# Side-chain swaps at a minibinder's interface with a DUF559 domain-containing protein

The target, a DUF559 domain-containing protein, had the sequence: MVKSRVHRRKPFALNKPKRQTRKINKSSAFWQKLARTEPNNAEMTLYGIMCYLDLPYKYTGSGQFILMGCAPDFVHREKRKVVEMYGERWHDPSEEEARIKLFSMSDYQTLIVWQKELKPDNRKKLYKKLQEFELLV

The starting design, an 86-residue minibinder, had the sequence: DAEKEIRERAKAVKDPKIREEAVKFFVEKLKKYEKQANEAFLNVMSGAKPTKEKAEKLKKPLSAELSEMKALLLKKLADFIEKLNQ

The site ran from a helical patch around the target's Phe30, Trp31 and Leu34, through a loop bearing Glu38 and Pro39, to a helix presenting Met44, Tyr47, Cys51 and Tyr52. The binder lay against it with its second and third helices. All structures and binding effects described here were predicted by computation, and none was measured.

## The Tyr47 surface and the flanks of the site

The first trial, E65D, shortened the binder's Glu65, a third-helix residue resting against the target's Tyr47. The calculation disfavored it, and no reliable bound arrangement emerged. Aspartate may have been too short to offer the ring much nonpolar surface while keeping its charge clear.

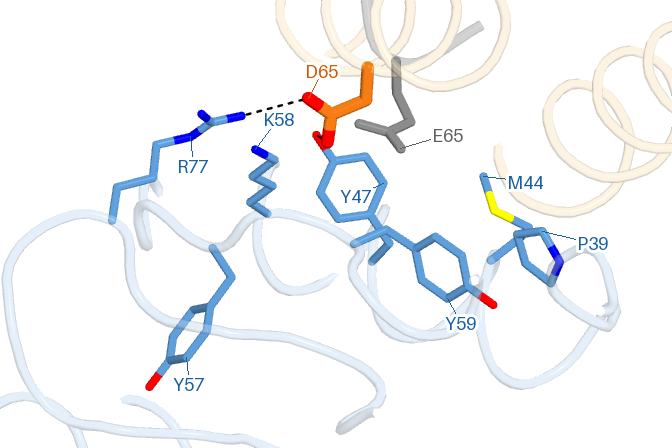
E65D near the target's Met44, Tyr47 and Tyr59, with the old side chain gray, the new one orange and target residues blue, as in the other close-ups. Dashes in these pictures mark polar contacts in a single prediction; the description keeps to bonds found in a majority of the models.

Trial 2 replaced the same glutamate with an aromatic ring, E65F. This gave a better predicted binder, which became the best design so far. Phe65 lay against the target's Met44 as well as Tyr47, and the binder shifted, bringing its Tyr33 onto the target's Pro39 and Met44. A hydrophobic side chain probably suited this surface better than a carboxylate.

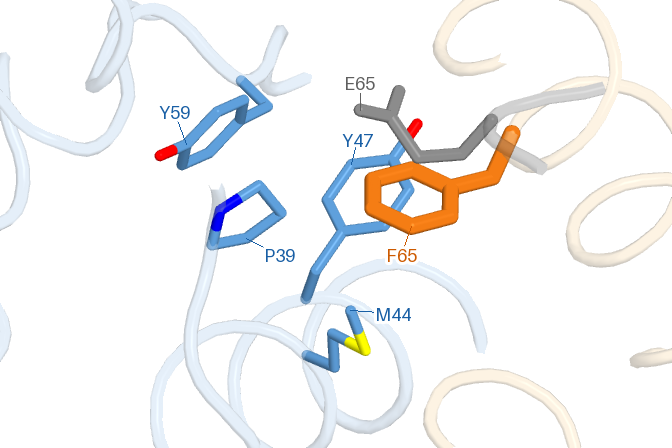
E65F among the target's Pro39, Met44, Tyr47 and Tyr59.

In trial 3, L72K put a charge farther along the third helix, where leucine had touched the target's Ser62. The swap was disfavored by the calculation. Lysine reached the target's Gln64 instead, and the binder moved, losing the packing of its Tyr33 on Pro39 and Met44. That rearrangement may have cost more than the new contacts returned.

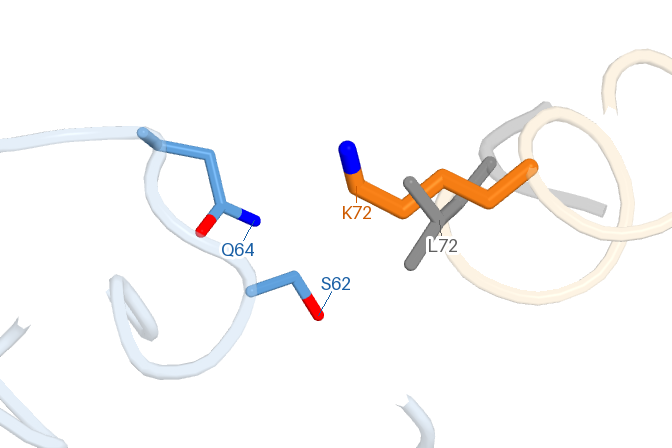
L72K beside the target's Ser62 and Gln64.

Trial 4, I18L, altered a second-helix isoleucine that met the target's Ile24. Predicted binding was essentially unchanged, and the swap was not kept. Leucine made the same contact, suggesting that either branching pattern would serve.

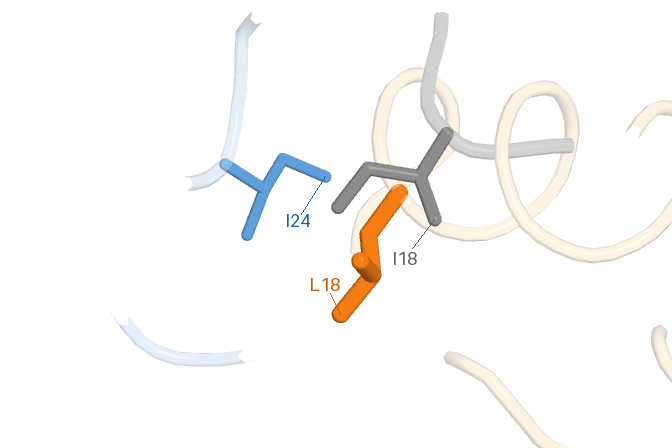
I18L next to the target's Ile24.

The binder's Lys76 leaned on the target's Leu34 and hydrogen-bonded to its Thr37; trial 5 shortened it with K76T. The calculation showed no clear preference, so lysine stayed. Threonine still touched Leu34 in a shifted pose but lacked the hydrogen bond, which apparently contributed little.

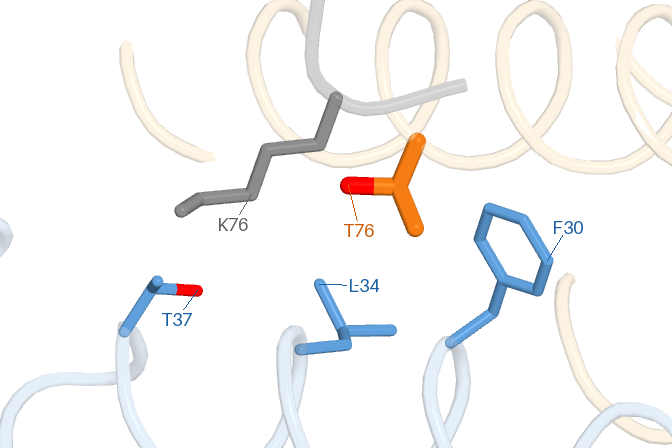
K76T with the target's Phe30, Leu34 and Thr37.

## The Trp31 patch, the Glu38 loop and Asp54

Trial 6 combined K17E, F26L and F80Y. The binder's Lys17 had no stable partner, its Phe26 lay on the target's Trp31, and its Phe80 covered both Phe30 and Trp31. The calculation favored the combination, and all three swaps were carried forward. Glu17 stayed free, Leu26 retained Trp31, and Tyr80 extended its contacts to the target's Ser27. Tyrosine's polar tip plausibly suited the edge of this aromatic patch, but no swap could be credited separately.

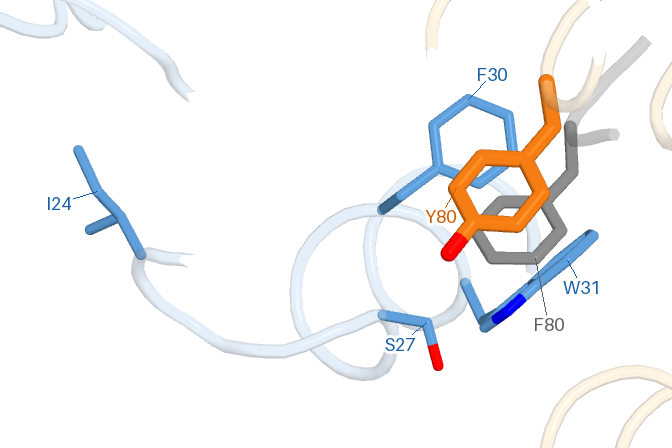
F80Y with the target's Ile24, Ser27, Phe30 and Trp31.

E21V, L26I and F65M came together in trial 7. The binder's Glu21 had hydrogen-bonded to the target's Ser27, Leu26 had touched Trp31, and Phe65 had spanned Met44, Tyr47 and Tyr59. The result was a far poorer predicted binder, with no dependable placement on the target. The missing carboxylate, the branching of isoleucine near the helix backbone or the loss of the ring could each have contributed.

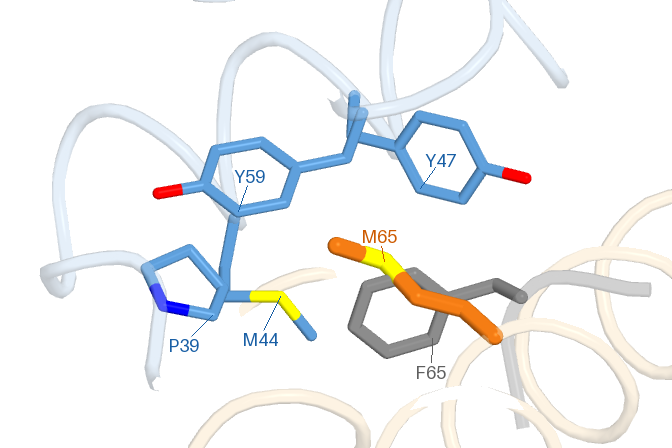
F65M with the target's Pro39, Met44, Tyr47 and Tyr59.

Trial 8, M69Y, enlarged a third-helix methionine that rested on the target's Tyr59. It was disfavored by the calculation. The new tyrosine packed against and hydrogen-bonded to the target's Glu38, while the Tyr59 contact and the salt bridge from the binder's Lys32 to Glu38 disappeared. The rigid ring seemed to have traded away useful interactions.

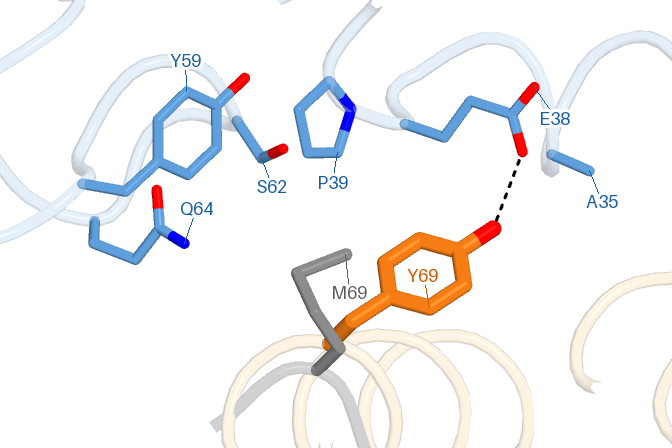
M69Y near the target's Glu38, Pro39 and Tyr59.

Trial 9 introduced D15G, K32L and K57R. The binder's loop residue Asp15 had no lasting contact, whereas Lys32 paired with the target's Glu38. Its Lys57 lay along the target's Tyr52, hydrogen-bonded to that residue's backbone and formed a salt bridge with Asp54. The calculation strongly disfavored this set and could not settle on a bound pose. Leucine could not preserve the charge pair, but a looser loop or a bulkier arginine might also have been responsible.

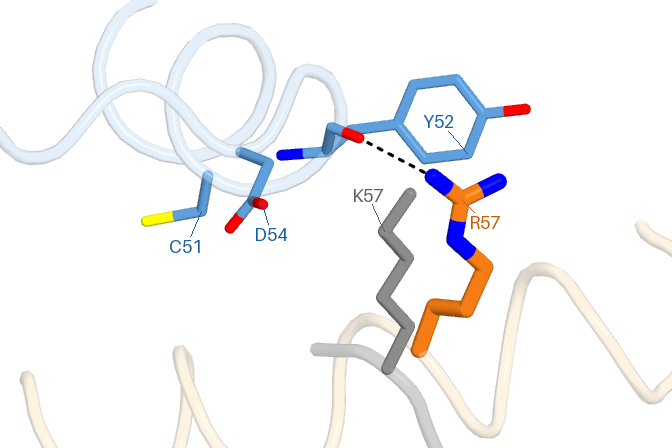
K57R beside the target's Cys51, Tyr52 and Asp54.

## The surface around Met44

In trial 10, Q36I replaced a second-helix glutamine that hydrogen-bonded to the target's Asn41 and the backbone of Pro39. The variant was a better predicted binder and took over as the best design so far. Ile36 gave up both bonds and settled against the target's Asn40 and Met44. Covering the methionine was probably worth more than polar bonds for which water could compete.

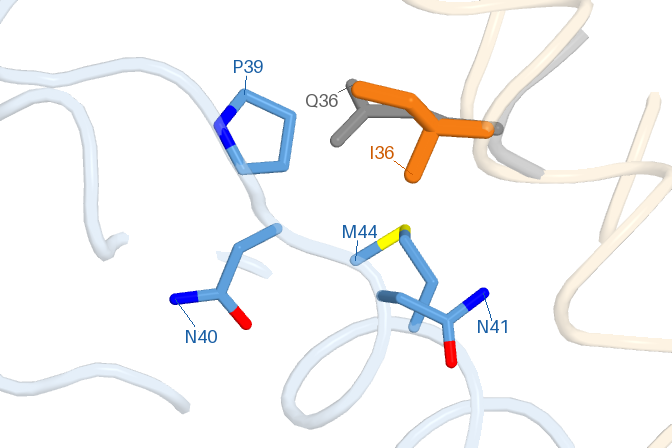
Q36I with the target's Pro39, Asn40, Asn41 and Met44.

Trial 11, A37L, added bulk at the neighboring binder position, where alanine only grazed the target's Met44. The calculation disfavored the swap. Leucine reached the target's Tyr47, but the binder's Phe41 lost its own contact with that ring. The larger side chain may simply have displaced existing packing.

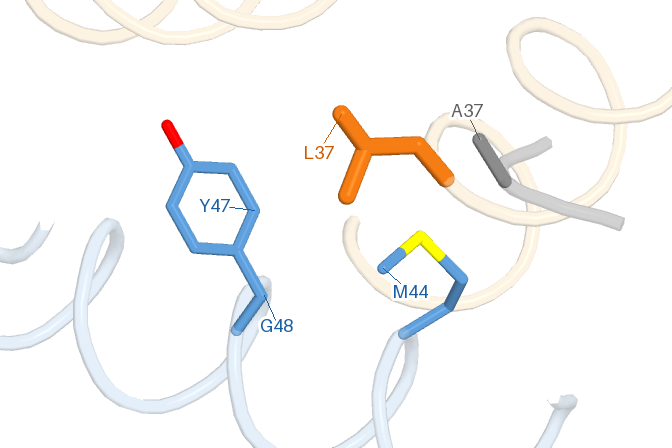
A37L facing the target's Met44, Tyr47 and Gly48.

By trial 12, the binder's Phe65 touched the target's Pro39, Met44, Tyr47 and Tyr59, and F65L substituted an aliphatic side chain. A poorer predicted binder resulted. Leucine kept the other partners but missed Pro39, and the binder's Phe41 came away from the target's Tyr47 and Gly48. Hydrophobicity alone seemed insufficient, with the ring's breadth helping to fill the space.

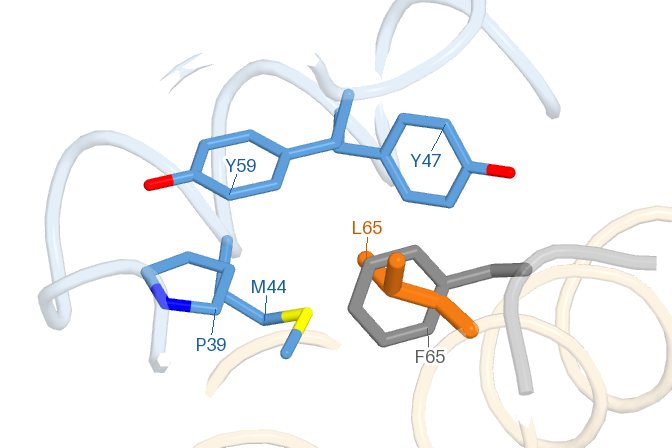
F65L among the target's Pro39, Met44, Tyr47 and Tyr59.

Trial 13, A40G, removed a second-helix methyl group that pressed on the target's Met44 and Thr45. The calculation favored it, making this the best design so far. Gly40 only brushed the target, but the binder's Ala37 now packed against Met44 and its Asn43 gained a hydrogen bond to Thr45. Although glycine usually destabilizes a helix, here it may have let the surfaces fit more closely.

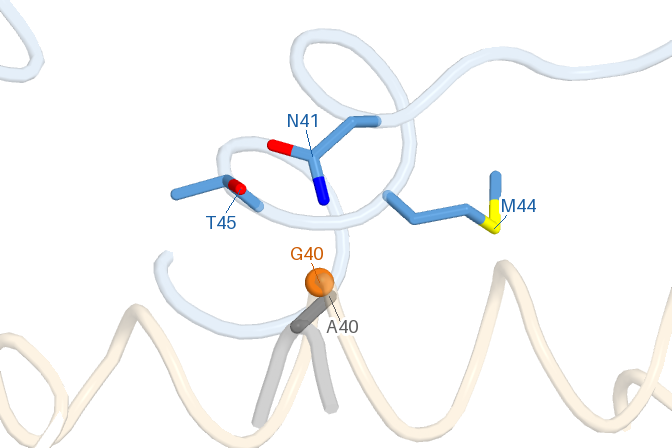
A40G opposite the target's Asn41, Met44 and Thr45.

## The Pro39 and Tyr59 region, the two helical patches and the rim

Trial 14 joined P61F, M69H and Y80L in the binder's third helix. Pro61 had touched the target's Cys51, Met69 had bridged Pro39 and Tyr59, and Tyr80 had covered Phe30 and Trp31 while hydrogen-bonding to Ser27. Together the swaps were heavily disfavored by the calculation. In a shifted pose, Phe61 added the target's Tyr47, His69 lost Pro39 and Leu80 lost Ser27. The binder's Phe41 also left Tyr47 and Gly48, suggesting a broad disturbance that could not be traced to one swap.

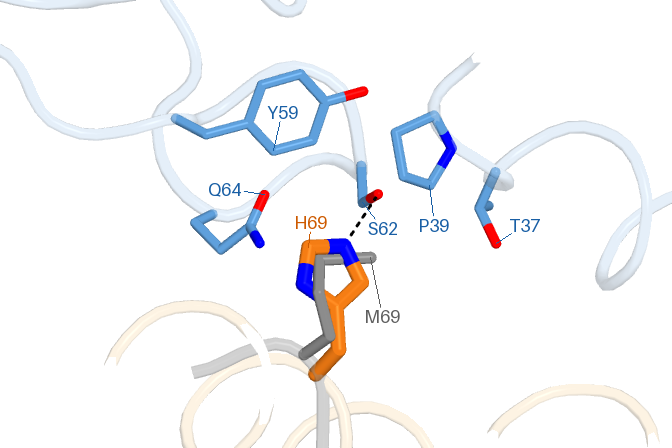
M69H near the target's Pro39, Tyr59 and Ser62.

Trial 15 changed the binder's Met69 alone, with M69R, at its seat between the target's Pro39 and Tyr59. The variant was a poorer predicted binder. Arginine retained Pro39 and hydrogen-bonded to the target's Ser62, but no longer touched Tyr59. As with tyrosine at this position, a new hydrogen bond apparently failed to compensate for methionine's flexible, nonpolar packing.

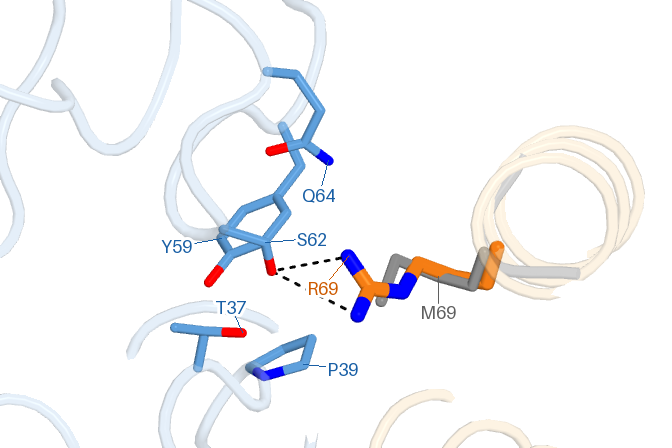
M69R with the target's Pro39, Tyr59 and Ser62.

In trial 16, L26F restored the binder's original phenylalanine where leucine lay on the target's Trp31. The two designs were about equal as predicted binders, and leucine was retained. The ring also reached the target's Phe30 and Leu34, but the binder's Leu73 and Leu77 lost their contacts with this patch. Those changes may have cancelled, and the tie hinted that F26L had not driven the gain in trial 6.

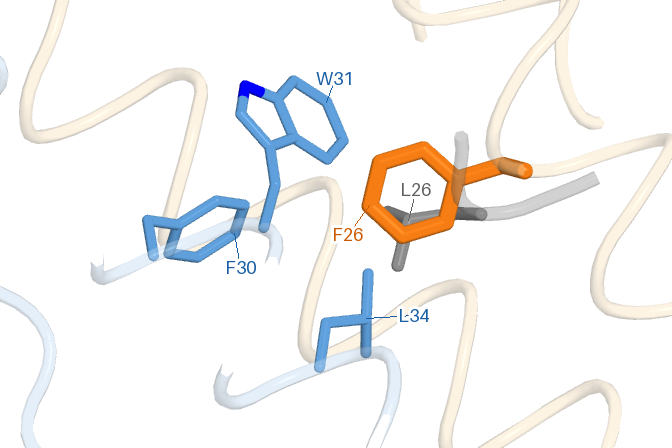
L26F against the target's Phe30, Trp31 and Leu34.

Trial 17, G40H, placed a ring where the binder's glycine skimmed the target's Asn41, Met44 and Thr45. This produced a much poorer predicted binder. Histidine touched Met44 and hydrogen-bonded to Asn41, but the binder's Ile36, Ala37 and Asn43 lost contacts with the target's Asn40, Met44 and Asn41, respectively. Glycine, alanine and histidine thus fared progressively worse with size, consistent with a shortage of room.

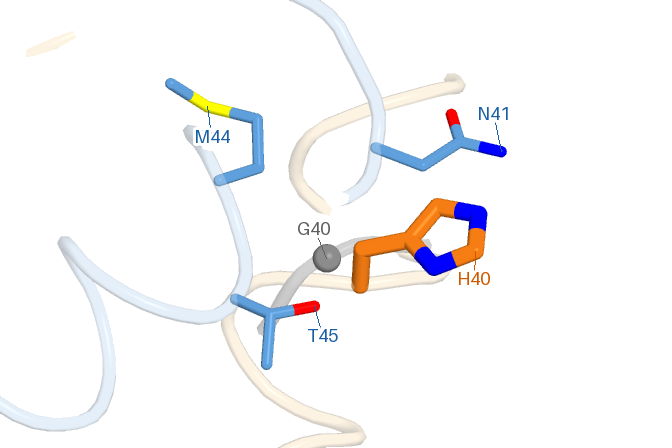
G40H opposite the target's Asn41, Met44 and Thr45.

Trial 18, D15E, lengthened the binder's loop aspartate, which by then formed a salt bridge with the target's Lys23. The calculation was largely indifferent, and aspartate remained. Glutamate touched Lys23 without the salt bridge, so this peripheral charge pair probably mattered little.

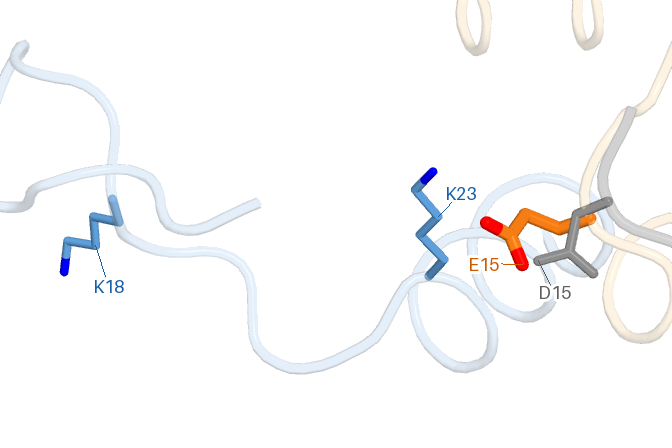
D15E near the target's Lys18 and Lys23.

In trial 19, K24S trimmed a second-helix lysine with no persistent target contact. Predicted binding hardly moved, and the swap was not adopted. Serine likewise had no steady partner, as expected for a position outside the interface.

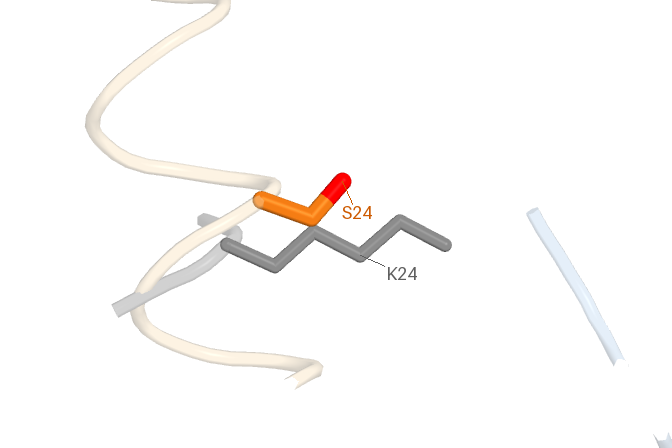
K24S, with no target residue close enough to be drawn.

## The assembled interface

The best design overall came from trial 13 and carried K17E, F26L, Q36I, A40G, E65F and F80Y. It was a far better predicted binder than the starting design, and its interface was modelled with confidence.

Its sequence was: DAEKEIRERAKAVKDPEIREEAVKFLVEKLKKYEKIANEGFLNVMSGAKPTKEKAEKLKKPLSAFLSEMKALLLKKLADYIEKLNQ

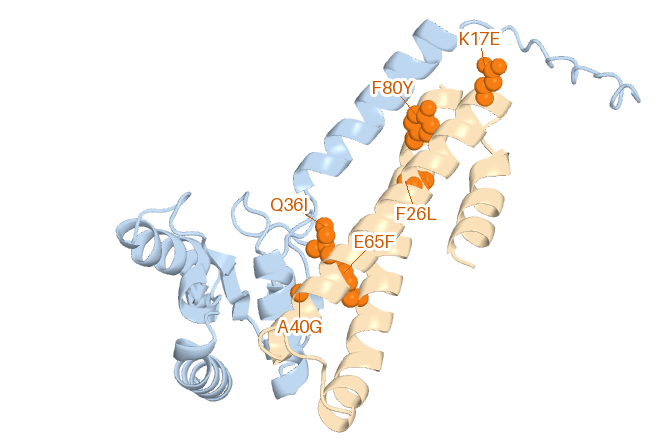
The whole final complex, with the target pale blue, the binder pale orange and the side chains that differ from the start shown as orange spheres.

The predictions favored a close, hydrophobic fit around the target's Pro39, Met44, Tyr47 and Tyr59. On the binder, this meant an aromatic ring at position 65, a flexible nonpolar methionine at 69 and isoleucine at 36, with alanine at 37 and glycine at 40 leaving room for the surfaces to meet. Against the target's Trp31 patch, leucine or phenylalanine served at binder position 26. Tyrosine at 80 and the salt-bridging lysines at 32 and 57 were reasonable to retain, although they were changed only in combinations. Binder positions 15, 18, 24 and 76 tolerated the alternatives tried.

The calculations argued against acidic residues or leucine at binder position 65, added bulk at 37 or 40, tyrosine or arginine at 69, and lysine at 72. In these predictions, a new contact seldom helped when it came at the expense of the packing around it.